# Reading a nanobody interface on a TrmB domain

The surface this nanobody covers is a patchwork of loops and helices, with acidic side chains set among hydrophobic ones. It belongs to the target, a transcription regulator TrmB N-terminal domain-containing protein from a Thermoproteota archaeon.

Target sequence, possibly one domain of the protein: MPCKRKKKAGNKSEVDEVGMKILKVLAEINAPARCGEIAKKAGIPTCRVTGKLRSLANKGLVDKPEKGKYLISEAGMMLIK

Starting nanobody: QVQLVESGGGLVQAGGSLRLSCAASGFTSNFHEMWWYRQAPGKEREWVAAIGSIGNLAWYADSVKGRFTISRDNAKNTVYLQMNSLKPEDTAVYYCNVRYHPRLYEVEDYWGQGTQVTVSA

Modelled complex:
Amino acid sequence: MPCKRKKKAGNKSEVDEVGMKILKVLAEINAPARCGEIAKKAGIPTCRVTGKLRSLANKGLVDKPEKGKYLISEAGMMLIK
Amino acid sequence: QVQLVESGGGLVQAGGSLRLSCAASGFTSNFHEMWWYRQAPGKEREWVAAIGSIGNLAWYADSVKGRFTISRDNAKNTVYLQMNSLKPEDTAVYYCNVRYHPRLYEVEDYWGQGTQVTVSA
């Protein structure tokens, strides 16, 4: 996966535009979703989605109810409102 | 100190019902999502249902939709899992899990000890 371009965290612990886009896509789906589905709906390469999902999960904004599936958390829903 | 106490498990015949409870204590009143997972012998832990703290948002695994209902009583800081139309395949130890947000961008996971549900044919 050729995802070599990484944005440094400008404001530590804050969510960047890519992270916000992923959260909004997850909120639209509002069900456990795989990285591929998220990437397709967000228009973002899957490898960037996978890396960003890990960051969001560490912040409690995304949950992983099942292996390989992601769901927006309540905190994530509050953040995008 | 956070504590989670599950109760309500037991033995029931297929087609019957059980109501599980998970009482949570030690939280300072911030957001916490409450989750039910289950694990049958020799199988991986499986997600069952989840409920949010501030909305009436609830989510269910496909295998339990229409049969199980998650709810919460915030006055008692307790979540319930109403299990109807039980099948032998529902036999498992059911675990309560709390995702707690003490601060923005922070999350802590807490797990209960589990309660056994056995559904006989």

Numbering runs sequentially along each chain, without an antibody scheme. The binder's three CDR loops and part of its framework meet the target around Ser13 to Val15, Asn30 to Pro32, Lys59 to Glu66 and Leu71 to Met78.

Every structure here is computed, as is every verdict on whether a change helps, hurts or leaves binding alone; nothing is measured. Each candidate is built on, and compared with, the parent sequence, meaning the best design so far.

## 1. E33D

The binder's Glu33, in CDR1, packs against target Ser73 and Glu74 and hydrogen-bonds to the latter's backbone, despite the nearby negative charges of target Asp63 and Glu74. What does a shorter acid do?

Prediction: The candidate scores below the parent sequence. Aspartate keeps the hydrogen bond and the charge conflict but loses the packing, which probably explains the drop. The pose also shifts, and binder Tyr105 meets target Lys12.

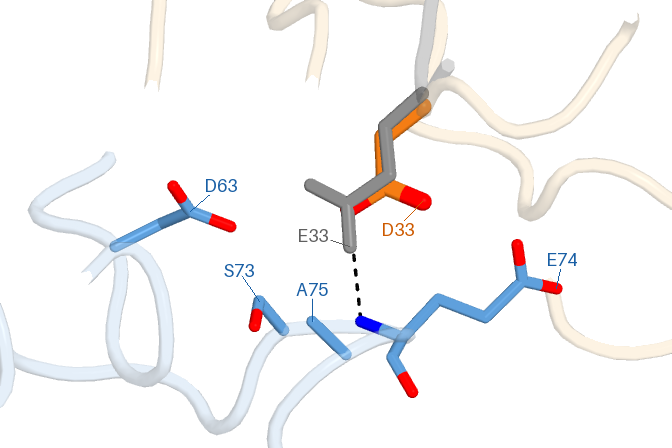
E33D near target Asp63, Ser73, Glu74 and Ala75, with the old side chain gray, the new one orange and target residues blue. Only one of the repeated predictions is pictured each time, with dashes for its possible hydrogen bonds; a bond that most other predictions lack is treated as absent in the text.

## 2. S53G

In CDR2, binder Ser53 hydrogen-bonds to target Glu74 through both backbone and side chain. How much does its hydroxyl matter?

Prediction: The modelled interaction is about unchanged. Glycine retains the backbone bond, so the side-chain bond appears dispensable.

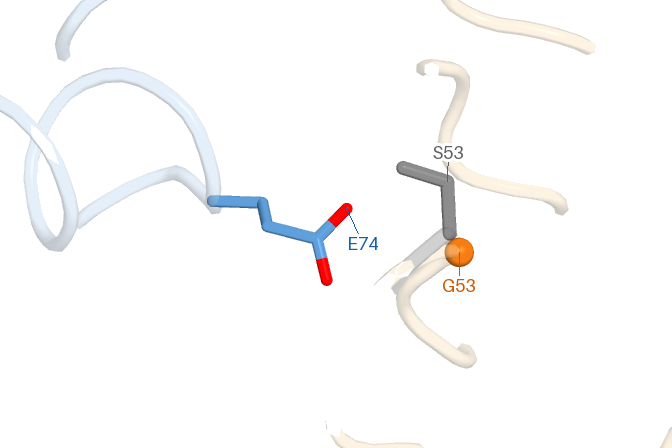
S53G beside target Glu74.

## 3. I54L+W59L

Binder Ile54 only grazes target Glu74, while binder Trp59 hydrogen-bonds to target Asn30 and rests on Leu71. Can leucine fill both CDR2 positions?

Prediction: The two designs come out level. Binder Leu59 still rests on target Leu71 but cannot make the side-chain hydrogen bond, and Leu54 remains peripheral. Binder His101 also loses target Ala75. Hydrophobic contact may suffice at position 59.

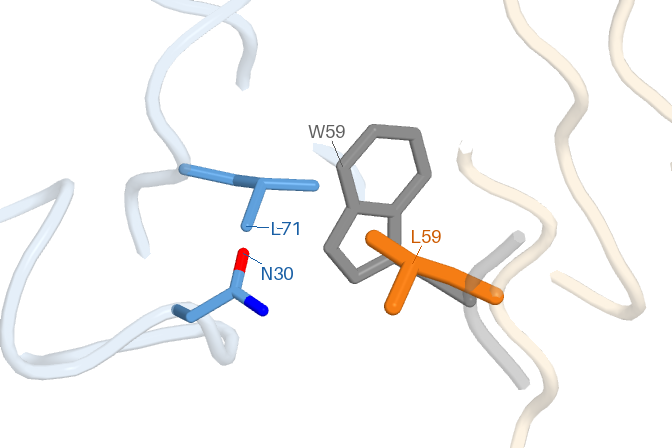
W59L with target Asn30 and Leu71.

## 4. H32N+L57K

Binder His32, in CDR1, has no stable contact, and binder Leu57, in CDR2, just brushes target Met77. What follows from changing two such marginal residues?

Prediction: This candidate comes out ahead and becomes the parent sequence. Asn32 lightly touches target Glu74, and Lys57 still only brushes target Met77. These contacts do not explain the gain, and neither change can be credited alone.

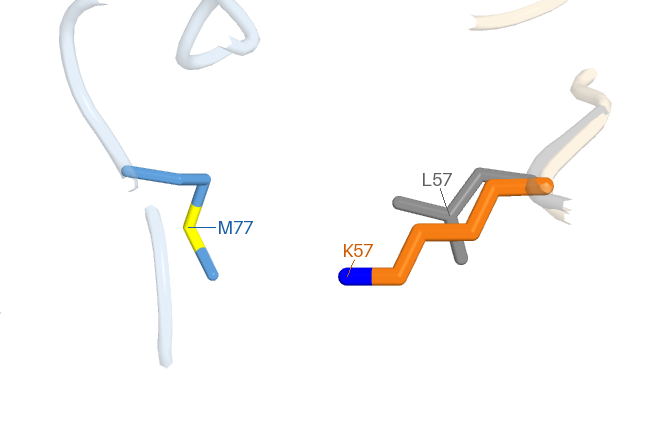
L57K near target Met77, with the old binder laid onto the new pose.

## 5. R99L

In CDR3, binder Arg99 lies against target Asp63 and forms a salt bridge with it. Can a hydrophobic side chain take over?

Prediction: The modelled interaction gets much weaker, and the binder cannot be placed with confidence. Leucine offers the aspartate neither charge nor hydrogen bonds, a likely cause.

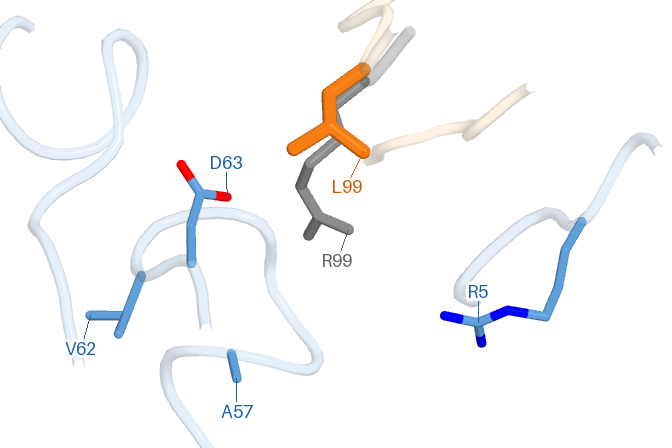
R99L with target Arg5, Ala57, Val62 and Asp63.

## 6. Y105S

Binder Tyr105, also in CDR3, spreads across target Ser13, Glu14, Val15, Lys59 and Leu61. What if the ring goes and a hydroxyl stays?

Prediction: The candidate falls far behind. Serine only skims target Ala9, Gly10, Lys59 and Leu61, although binder Leu104 gains contact with target Ala75. The ring's broad surface is probably what this patch needs.

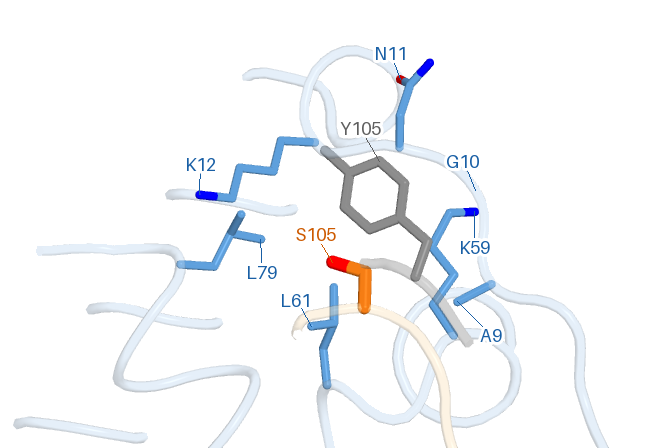
Y105S among target Ala9, Gly10, Lys59 and Leu61.

## 7. V107S

Further along CDR3, binder Val107 sits against target Gly60. Would a small polar residue serve?

Prediction: Serine scores below valine and scarcely reaches the glycine. Binder Arg99 also loses its packing on target Asp63, and binder Tyr105 its packing on target Glu14. Valine may brace the loop against the backbone that glycine leaves exposed.

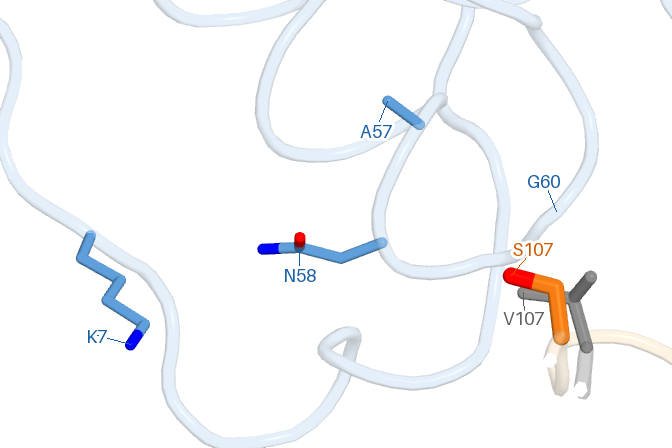
V107S near target Asn58 and Gly60.

## 8. F31Y+Y105F

Binder Phe31, in CDR1, contacts target Glu74, Ala75 and Met78, while binder Tyr105 covers its patch from Ser13 to Leu61. What happens when one ring gains a hydroxyl and the other loses one?

Prediction: The modelled interaction gets weaker. Tyr31 keeps only target Met78, and Phe105 gives up target Ser13 and Glu14 while adding Leu79. Either change could be responsible.

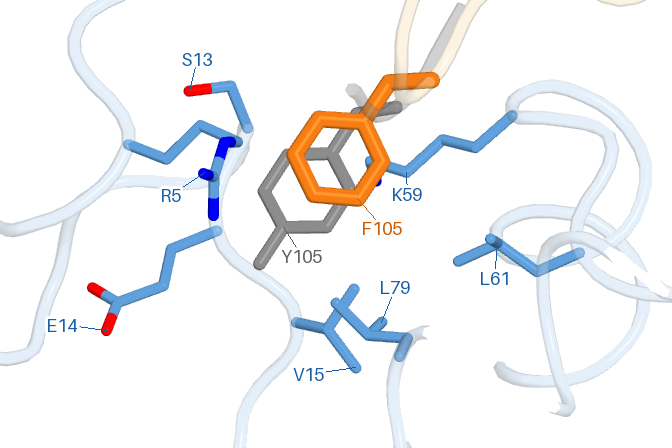
Y105F with target Ser13, Glu14, Val15, Lys59, Leu61 and Leu79.

## 9. Y105N

Binder Tyr105 lies partly on the target's hydrophobic Val15 and Leu61. Can an amide, larger than serine, stand in for it?

Prediction: Asparagine scores far below the parent sequence, with no reliable pose. As with serine, a small polar group seems a poor substitute for an aromatic face.

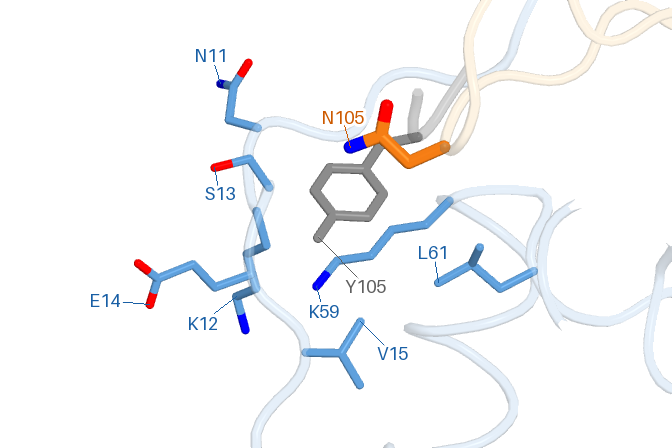
Y105N near target Ser13, Glu14, Val15, Lys59 and Leu61.

## 10. R99G

Glycine would remove the binder side chain that pairs with target Asp63 and make CDR3 more flexible. How does that trade work out?

Prediction: The candidate lands far behind, and its placement is uncertain. Since leucine also fared badly, the missing salt bridge is a simpler explanation than flexibility.

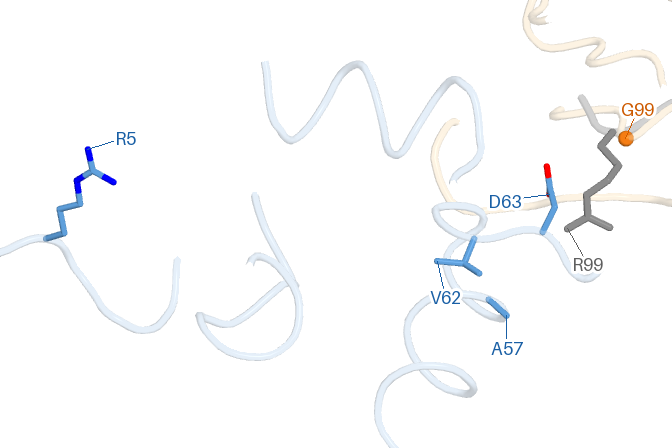
R99G with target Arg5, Ala57, Val62 and Asp63.

## 11. R99V

Valine is compact and branched, and restricts the backbone. Can it replace binder Arg99 opposite target Asp63?

Prediction: The modelled interaction is much weaker, with valine hardly touching the aspartate. All three replacements lack arginine's reach and positive charge, so one or both probably matter.

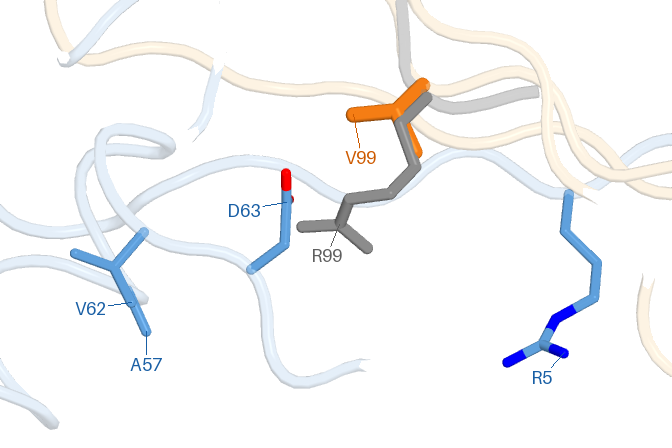
R99V with target Arg5, Ala57, Val62 and Asp63.

## 12. H101Y

Binder His101, in CDR3, nestles against target Gly60 and Ala75. What does a longer aromatic side chain do here?

Prediction: Tyrosine scores above histidine, and H101Y joins the parent sequence. It preserves both contacts and hydrogen-bonds to target Asp63, while binder Trp59 gains packing on target Asn30. The hydroxyl's reach to the acid plausibly helps.

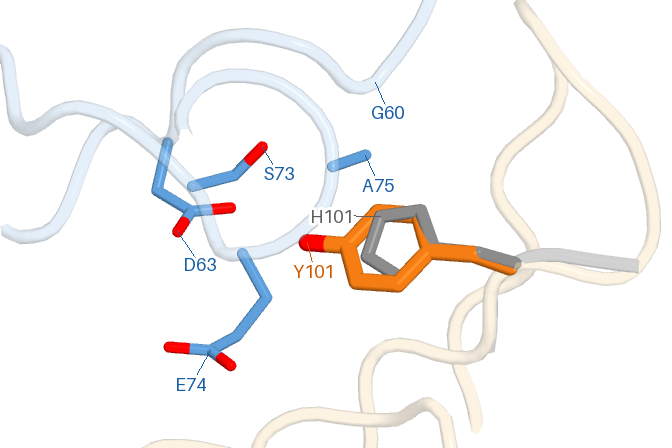
H101Y among target Gly60, Asp63, Ser73, Glu74 and Ala75.

## 13. F31I+Y105F

Binder Phe31 still touches target Glu74, Ala75 and Met78, and binder Tyr105 now touches target Glu14, Val15, Lys59 and Leu61. How do isoleucine and phenylalanine compare?

Prediction: The pair comes out behind. Phe105 keeps its predecessor's contacts, but Ile31 retains only target Met78, and binder Ser53 loses packing on target Glu74. That points toward position 31, without isolating it.

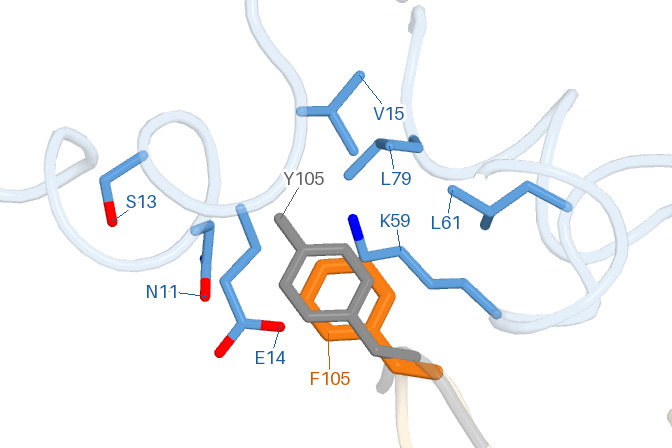
Y105F with target Glu14, Val15, Lys59 and Leu61.

## 14. L104I

Binder Leu104, in CDR3, makes only glancing contact with target Leu79. Does moving its branch point matter?

Prediction: The candidate scores about the same. Isoleucine is just as loosely engaged, so there is probably little fit to gain or lose in this swap.

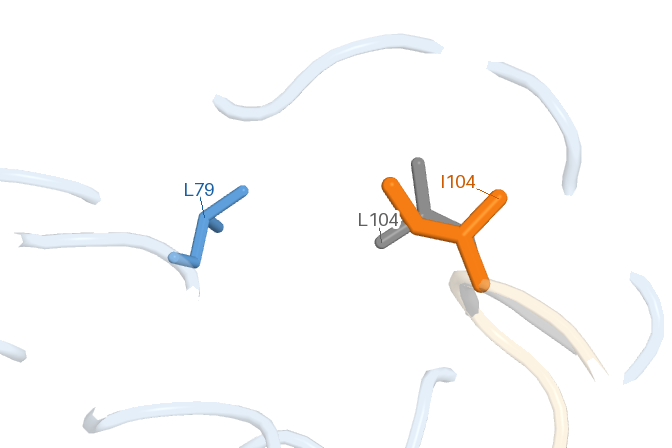
L104I near target Leu79, with the old binder laid onto the new pose.

## 15. G52Y

Binder Gly52, in CDR2, is at the very edge of contact with target Glu74. What happens when a large ring goes where there was no side chain?

Prediction: The modelled interaction gets stronger, and G52Y is carried forward. Tyr52 packs against target Ser73, Glu74 and Met77 and hydrogen-bonds to Asp63 and the Ile72 backbone. Binder Ile54 gains a backbone hydrogen bond to target Glu74 as binder Ser53 loses packing there. The ring appears to fill unused space while giving its hydroxyl polar partners.

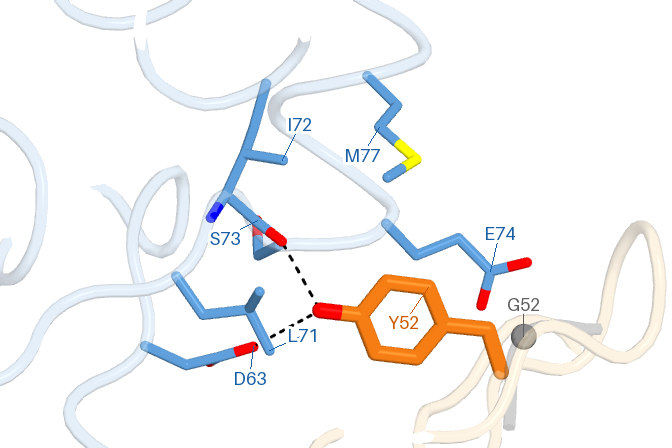
G52Y among target Asp63, Ile72, Ser73, Glu74 and Met77.

## 16. R99G+Y105F

Target Asp63 now has binder Tyr52 as a partner alongside Arg99, and binder Tyr105 has added target Leu79 to its patch. Can this parent sequence spare the arginine and the Tyr105 hydroxyl?

Prediction: The candidate scores far below it. Gly99 makes no lasting contact, Phe105 holds only target Leu61 and Leu79, and binder Tyr101 and Val107 both leave target Gly60. Much of CDR3 seems to loosen, and the earlier R99G result makes that change the likelier cause.

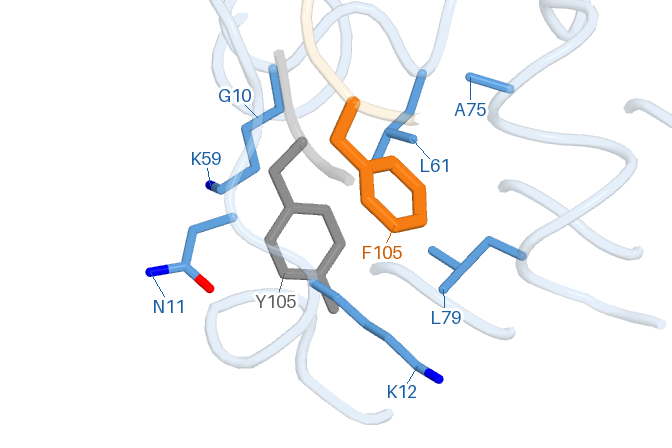
Y105F near target Lys59, Leu61, Ala75 and Leu79.

## 17. Y105F

Binder Tyr105 touches target Ser13, Glu14, Val15, Lys59, Leu61 and Leu79. What does removing its hydroxyl do alone?

Prediction: The result is essentially a tie, so tyrosine stays. Phenylalanine loses target Glu14 and Leu79 but keeps the rest, suggesting that the ring does most of the work. This implicates R99G in candidate 16 and, less firmly because the parent sequences differed, the Phe31 changes in candidates 8 and 13.

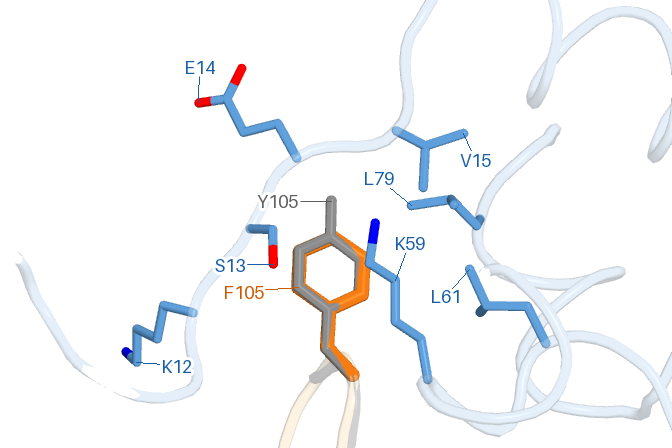
Y105F with target Ser13, Glu14, Val15, Lys59, Leu61 and Leu79.

## 18. E108D

Binder Glu108, in CDR3, has no persistent partner on the target. Does shortening this acid matter?

Prediction: The modelled interaction holds steady. Aspartate finds no stable partner either, as might be expected outside the interface.

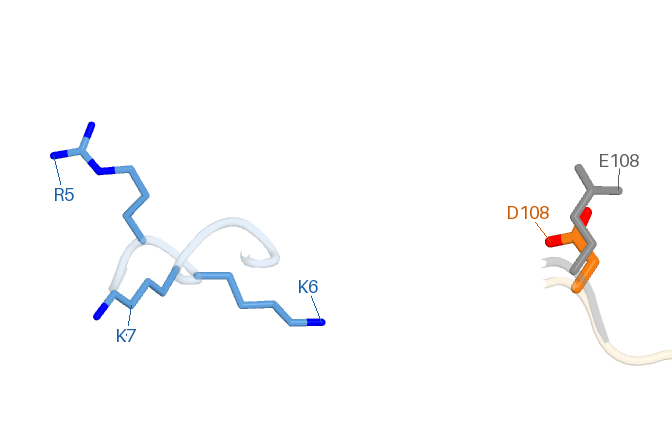
E108D with target Arg5, Lys6 and Lys7.

## What the target wants from a binder

The best design carries H32N+G52Y+L57K+H101Y. It comes out far ahead of the start in the prediction, with a confidently modelled interface.

Final sequence: QVQLVESGGGLVQAGGSLRLSCAASGFTSNFNEMWWYRQAPGKEREWVAAIYSIGNKAWYADSVKGRFTISRDNAKNTVYLQMNSLKPEDTAVYYCNVRYYPRLYEVEDYWGQGTQVTVSA

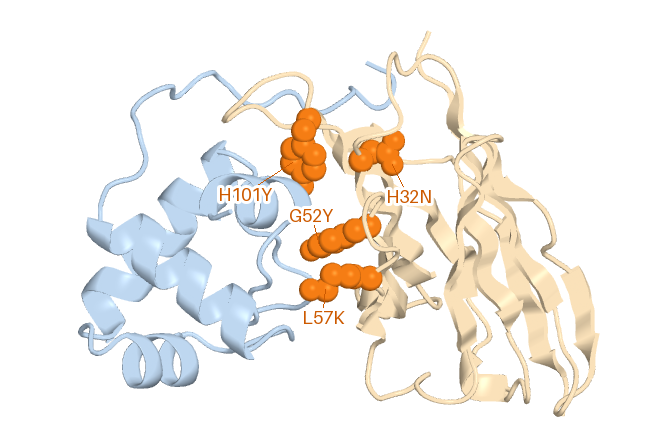
The final complex, with the target pale blue, the binder pale orange and the side chains that differ from the start as orange spheres.

The predictions favor surrounding target Asp63 with complementary binder groups: the long, positive Arg99 and the hydroxyl of Tyr52, whose ring also packs along target Ser73, Glu74 and Met77. They prefer tyrosine to histidine at binder position 101, over target Gly60 and Ala75, although its bond to Asp63 is absent from the final model. Binder position 105 needs an aromatic ring, tyrosine or phenylalanine, across target Val15, Lys59 and Leu61.

Elsewhere on the binder, they favor Val107, Glu33 and, tentatively, Phe31. Asn32 and Lys57 are supported only as a pair, with Lys57 ultimately hydrogen-bonding to target Asn30 and packing on Met77. Binder Trp35 and Trp47 cover the loop around target Pro65 but were never varied. Positions 53, 54, 59, 104 and 108 tolerate the changes tried.

Above all, the predictions argue against replacing the binder's Arg99 with glycine or an aliphatic residue, or its ring at 105 with a small polar one. Shortening Glu33 and putting serine at 107 carry smaller but clear predicted costs.